The target is a dual specificity protein phosphatase from Percomorphaceae: SVLFFRHSAESRADLITRQITHVLSAAHSKRRGPPEIYEVMKITYMGIEAHDSCDFDISVHFCAAADFIHRALSSGGKVLVHCHVGVSRSATLVLAYLMLKQNLTLVEAICAVKDKRGIIPNRGFLRQLIKLNGQLFGMLH

The starting binder is a nanobody (VHH): QLQLVESGGGLVQAGGSMRLSCAASRNIELLVMGWHRQAPGKQRELVAKIPGEFPLYADSVKGRFTISRDNTKNTVYLQMNSLKVEDTAVYYCAAEDRNARLSYWGQGTQVTVSS

Folding the sequences together gives this model.
Amino acid sequence: SVLFFRHSAESRADLITRQITHVLSAAHSKRRGPPEIYEVMKITYMGIEAHDSCDFDISVHFCAAADFIHRALSSGGKVLVHCHVGVSRSATLVLAYLMLKQNLTLVEAICAVKDKRGIIPNRGFLRQLIKLNGQLFGMLH
Amino acid sequence: QLQLVESGGGLVQAGGSMRLSCAASRNIELLVMGWHRQAPGKQRELVAKIPGEFPLYADSVKGRFTISRDNTKNTVYLQMNSLKVEDTAVYYCAAEDRNARLSYWGQGTQVTVSS
Repeated sequence: SVLFFRHSAESRADLITRQITHVLSAAHSKRRGPPEIYEVMKITYMGIEAHDSCDFDISVHFCAAADFIHRALSSGGKVLVHCHVGVSRSATLVLAYLMLKQNLTLVEAICAVKDKRGIIPNRGFLRQLIKLNGQLFGMLH
Repeated sequence: QLQLVESGGGLVQAGGSMRLSCAASRNIELLVMGWHRQAPGKQRELVAKIPGEFPLYADSVKGRFTISRDNTKNTVYLQMNSLKVEDTAVYYCAAEDRNARLSYWGQGTQVTVSS
């Protein structure tokens, strides 16, 4: 199974070449909806309306995003996670998935994705991931 | 209780390859499995670990070593390629149950890399 981060949606050629089966968008627009090409290619889509702002509570989406990614990968699929502009939202959701479904600590999850892209969530999202890490693995007491 | 038994160690020439195996006495699916090593006169160090299906490596072995797991056989492997003399150490299989905050260790297997 392969996870991809993108600051923008991949082109049709990239989707075909990488055999993407599932797309999770962190920058979903109810007005635009998913690109028509996803339906044509039978790509399973999940949209999350998230803003790239330190004040935005992206953590309300951690579980649903993690479930989507997990189901896709467990079925042998390949998942593209993107946020249209920038990488902060998509990186945050992938890190949450690794923590929730793959039993990685936050530091381990960051190390796992850093080798591919060198991606860092914004300070607010990082704070939310630190909170998740404490919930899952305990804080130093 | 969990018992871990390493096998596959021995003597190998520099540049050669070796595969270590670690057999667990029960299911390892929910455990963070890993390999550590201890060279003479040095502290035990992490070589590789595999929380879930996601391998992580020490910088000194990246690109040369591959950790893998077979949950159906309760076994973890370490494929070691392009071996160097500084890889000489006792290699220990480790398992971590993060929910119970327990760690388990094997007895170790010697790997000796000769020039």

The site on the target comprises helical residues from Leu98 to Gln102, a loop from Asn103 to Thr105, and a helical face bearing Glu108, Cys111 and Ala112, together with Leu136, Phe137 and Gly138. The nanobody approaches it mainly through CDR2 and CDR3. Numbering is sequential along each chain and follows no antibody scheme. All structures and changes in binding described here come from computation, not from measurement.

## Variant 1: P51A

P51A replaces a CDR2 proline that rests against the target's Leu104. Predicted affinity falls, and the starting design is retained. The variant cannot be placed reliably on the target, but the proline may supply both a nonpolar contact and a constraint on the loop's shape.

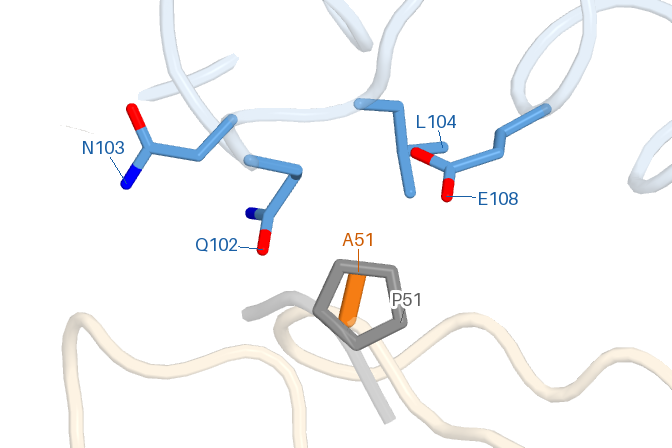
P51A, with the old side chain in gray, the new one in orange, and target residues Gln102, Asn103, Leu104 and Glu108 in blue. Only one of the repeated predictions is pictured each time, with dashes for its possible hydrogen bonds; the discussion ignores those that don't recur across predictions.

## Variant 2: E53D

Glu53 in CDR2 hydrogen-bonds through its backbone to the target's Gln102, and E53D shortens its side chain by one carbon. Predicted affinity is essentially unchanged, so Glu53 stays. Asp53 only grazes Gln102, which suggests that the exact geometry of this contact matters little.

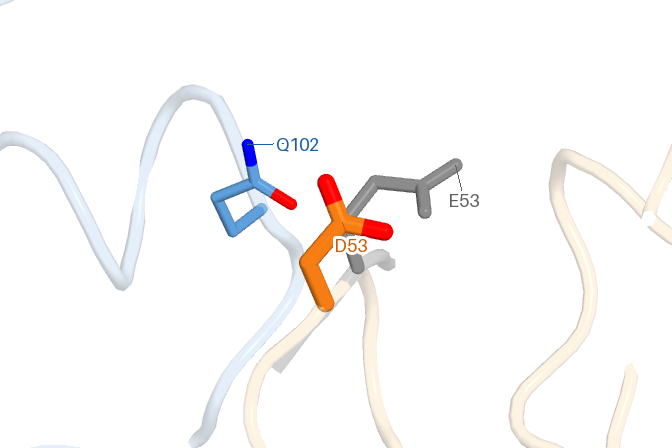
E53D beside the target's Gln102.

## Variant 3: F54Y

F54Y adds a hydroxyl to a CDR2 ring that lies against the target's Leu98 and Leu104. The predicted effect is positive, and this becomes the best design so far. Tyr54 keeps both leucine contacts and also reaches target residues Tyr97 and Gln102. A ring with a polar tip probably suits a hydrophobic patch with a polar rim.

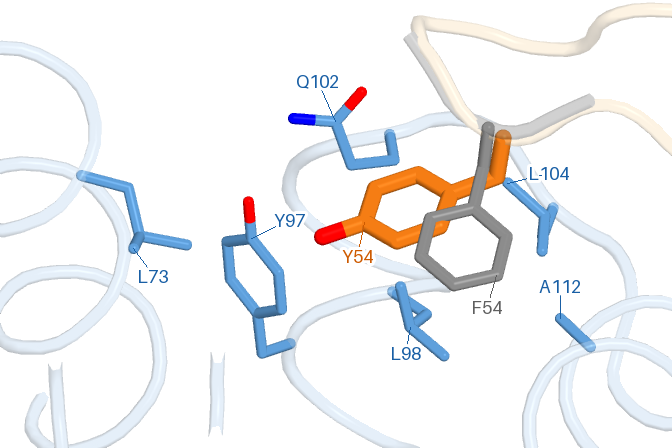
F54Y among target residues including Tyr97, Leu98, Gln102 and Leu104.

## Variant 4: R101I

In CDR3, Arg101 only brushes the target's Phe137 and Gly138; R101I makes it branched and nonpolar. Predicted affinity decreases sharply, and the edit is dropped. No dependable binding arrangement emerges. The arginine's sparse contacts do not explain so large a loss, though an effect on loop conformation or charge is possible.

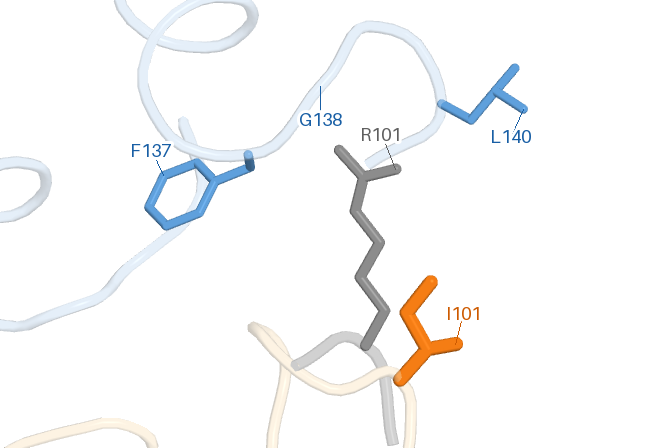
R101I near the target's Phe137, Gly138 and Leu140.

## Variant 5: L56F

L56F enlarges a CDR2 leucine that contacts the target's Glu108, Cys111 and Ala112. The calculation favors the edit, which is carried forward with F54Y. Phe56 lies against Leu104 and Glu108 of the target. Its flat ring may help cover Leu104, extending the cluster formed by the binder's Pro51 and Tyr54.

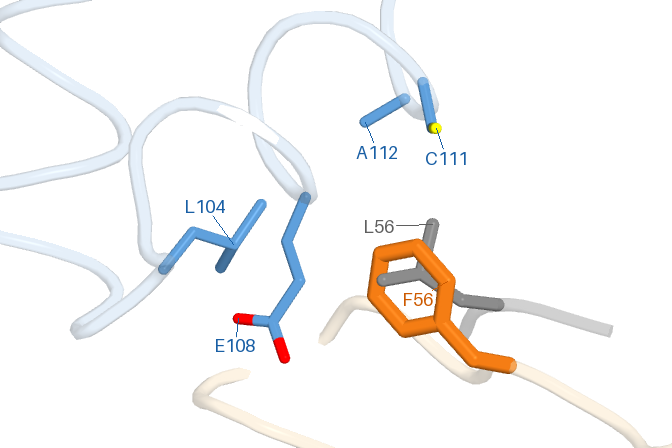
L56F with target residues Leu104, Glu108, Cys111 and Ala112.

## Variant 6: Y54W

In the best design so far, Tyr54 touches the target's Leu98, Gln102, Leu104 and Ala112. Y54W substitutes a larger ring system. Predicted affinity decreases, so tyrosine is kept. Trp54 meets the same four residues, leaving the loss unexplained by contacts alone; the indole may fit less well, or the hydroxyl may be missed.

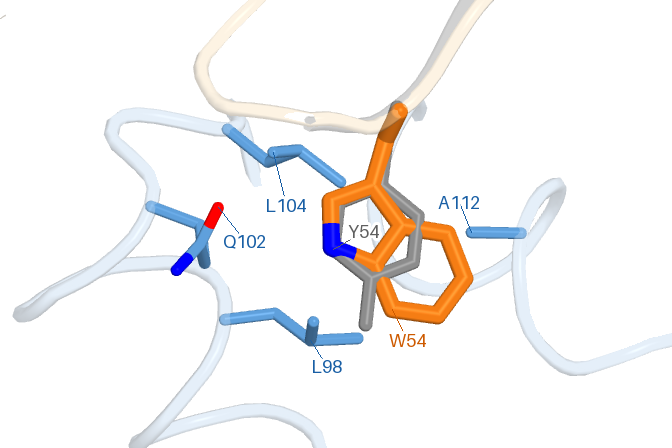
Y54W with the target's Leu98, Gln102, Leu104 and Ala112.

## Variant 7: F56Y

F56Y puts a hydroxyl on the binder ring that adjoins the target's Leu104 and Glu108. The edit is strongly disfavored by the calculation and is set aside. The modelled complex is too uncertain to interpret, but the hydroxyl might clash with the target or be buried without a hydrogen-bond partner. The same substitution thus has opposite predicted effects at positions 54 and 56.

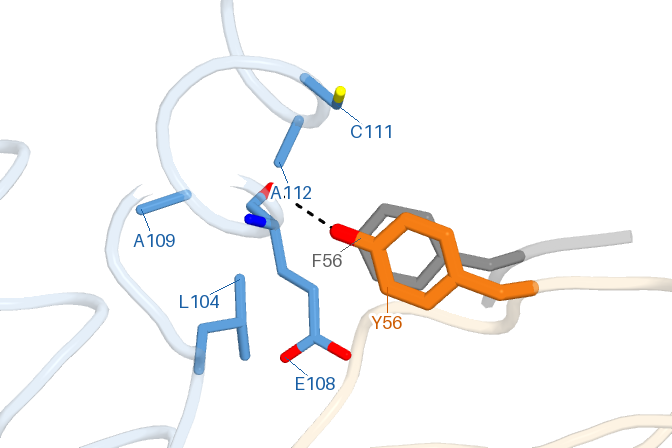
F56Y near target residues Leu104, Glu108, Ala109, Cys111 and Ala112.

## Variant 8: R98G

Arg98 in CDR3 engages the target through a salt bridge with Glu108, a hydrogen bond to the Asn103 backbone and contact with Phe137. R98G removes its side chain. Predicted affinity falls steeply, and Arg98 remains. The variant has no well-defined position on the target, plausibly because glycine gives up all these interactions and loosens the loop.

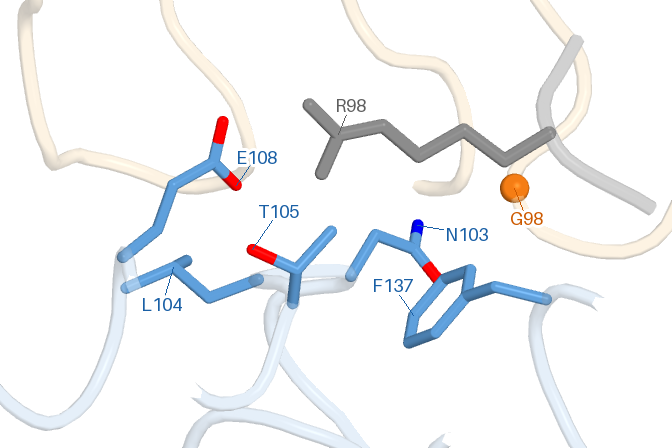
R98G with the target's Asn103, Leu104, Thr105, Glu108 and Phe137.

## Variant 9: K49A

K49A truncates a CDR2 lysine that also forms a salt bridge with the target's Glu108. The predicted effect is strongly negative, so the lysine is retained. Ala49 makes no persistent contact with the target. The binder's Arg98 apparently cannot make up for the missing positive charge beside this carboxylate.

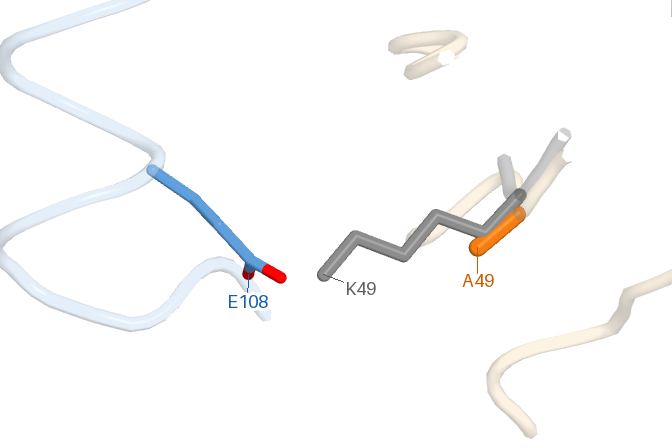
K49A opposite the target's Glu108.

## Variant 10: F56I

F56I exchanges the CDR2 ring contacting the target's Leu104 and Glu108 for a smaller, branched side chain. The edit is expected to reduce affinity and is not kept. Ile56 still touches Glu108 but loses Leu104, while the binder's Arg101 gains a hydrogen bond to the backbone of target Phe137. As with leucine, hydrophobicity seems less useful here when the side chain misses Leu104.

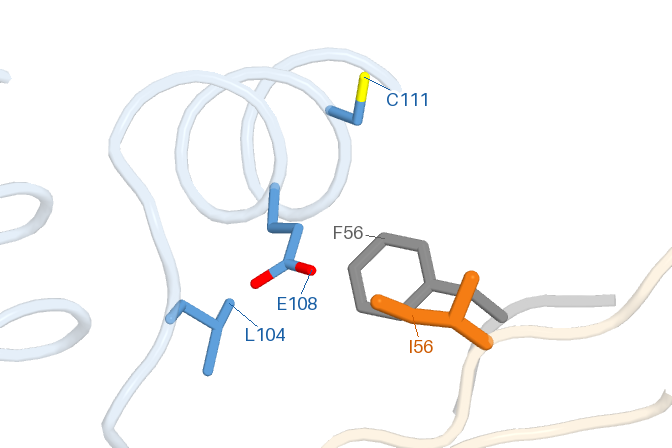
F56I beside target residues Leu104, Glu108 and Cys111.

## Variant 11: P51H

P51H introduces a larger, polar ring where the binder's proline meets the target's Leu104. Predicted affinity falls far below that of the best design so far, and Pro51 stays. As with alanine, no reliable complex is obtained. Both edits may relax a useful backbone constraint, and histidine may crowd the interface as well.

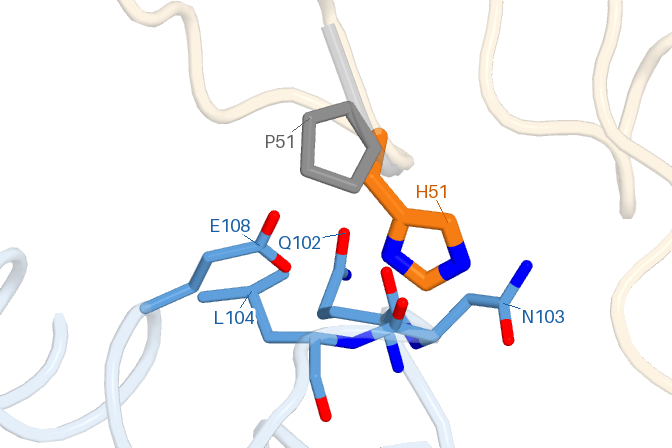
P51H laid onto the earlier design's pose, with target residues Gln102, Asn103, Leu104 and Glu108.

## Variant 12: V32W

Val32 in CDR1 makes only glancing contact with the target's Asn103, and V32W adds considerable bulk there. The calculation strongly disfavors this edit, which is discarded. The variant's placement is uncertain. Tryptophan may lack room beside the target loop, or it may displace the nanobody's neighboring loops.

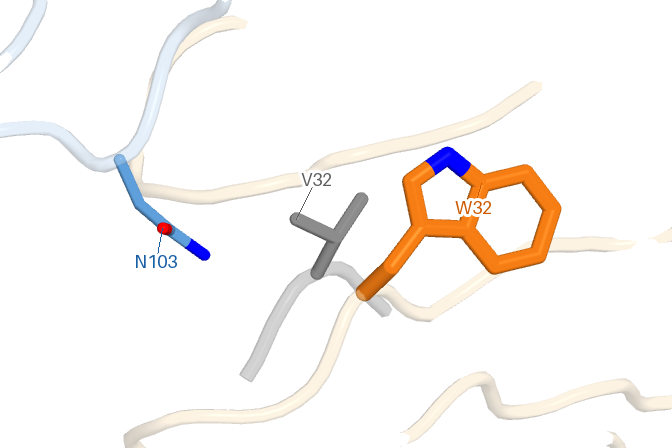
V32W next to the target's Asn103.

## Variant 13: N99R

N99R gives a long, positively charged side chain to a CDR3 position that scarcely reaches the target's Leu136. Predicted affinity rises, and the edit joins F54Y and L56F. On the target, Arg99 hydrogen-bonds to Asn103 and the Leu100 backbone, and lies along Leu136 and Phe137. No salt bridge appears, so the gain probably reflects reach, hydrogen bonding and packing.

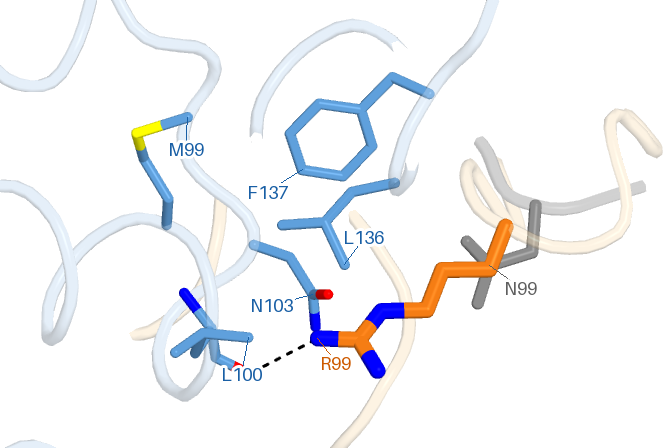
N99R among the target's Met99, Leu100, Asn103, Leu136 and Phe137.

## Variant 14: G52Y

Gly52 in CDR2 shares a backbone-to-backbone hydrogen bond with the target's Gln102; G52Y gives it an aromatic side chain. The predicted effect is negative, and glycine is retained. Tyr52 leans on Gln102, but the backbone bond disappears. The binder's Pro51 and Glu53 gain hydrogen bonds to target Asn103 and Gln102, respectively, while its Arg99 loses those to Leu100 and Asn103. Accommodating the ring seems to shift the interface at a net cost.

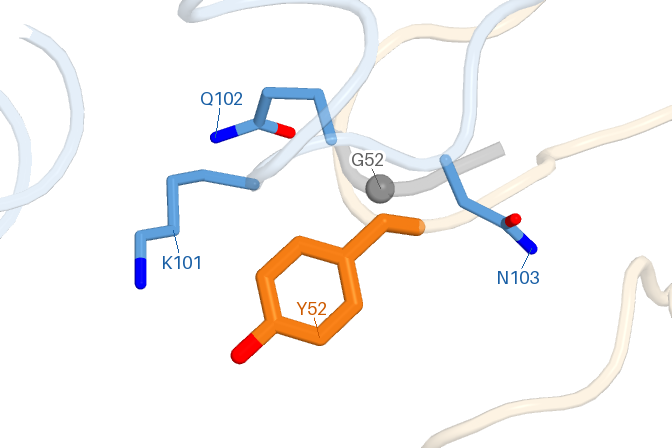
G52Y with target residues Lys101, Gln102 and Asn103.

## Variant 15: F56R

F56R places a positive charge where the binder's phenylalanine covers the target's Leu104 and Glu108. Predicted affinity decreases, so Phe56 is kept. Arg56 merely skims target Glu108 and Cys111 and forms no salt bridge. Despite the nearby acid, this position appears to depend on nonpolar packing.

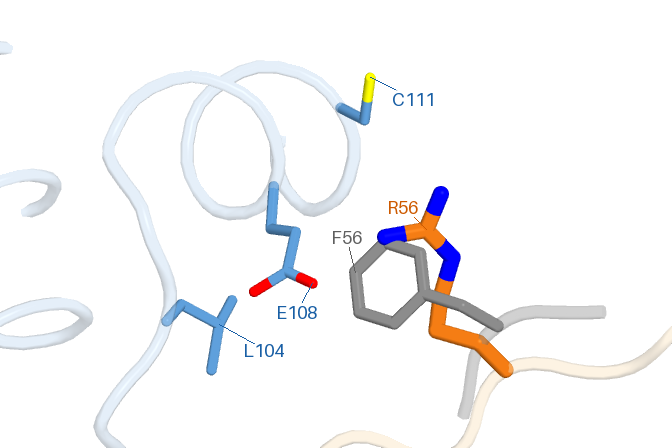
F56R near the target's Leu104, Glu108 and Cys111.

## The resulting design

The best design overall combines F54Y, L56F and N99R, and the calculation favors it strongly over the start: QLQLVESGGGLVQAGGSMRLSCAASRNIELLVMGWHRQAPGKQRELVAKIPGEYPFYADSVKGRFTISRDNTKNTVYLQMNSLKVEDTAVYYCAAEDRRARLSYWGQGTQVTVSS

Its interface is modelled with confidence and includes a hydrogen bond from the backbone of CDR1 Leu30 to the target's Asn103.

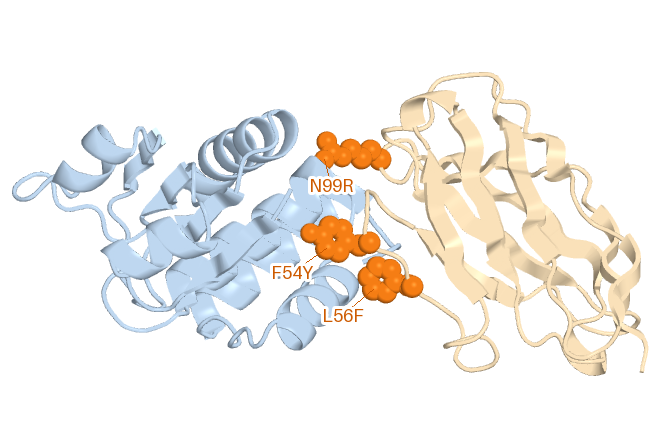
The final complex, with the target in pale blue, the binder in pale orange, and the side chains changed by F54Y, L56F and N99R as orange spheres.

Against this target, the predictions favor a binder that pairs Glu108 with two positive side chains, Lys49 and Arg98, and surrounds the target's Leu104 with rings: proline at 51, tyrosine at 54 and phenylalanine at 56. They also favor glycine at 52, whose backbone bonds to target Gln102, and a long hydrogen-bond donor at 99, where arginine spans the target's Leu100, Asn103, Leu136 and Phe137. Binder position 53 tolerates either acidic residue. The predictions argue against bulk at 32 or 52, tryptophan at 54, and a hydroxyl, a positive charge or an aliphatic side chain at 56. They also favor keeping the binder's Arg101, even though it makes little direct contact with the target.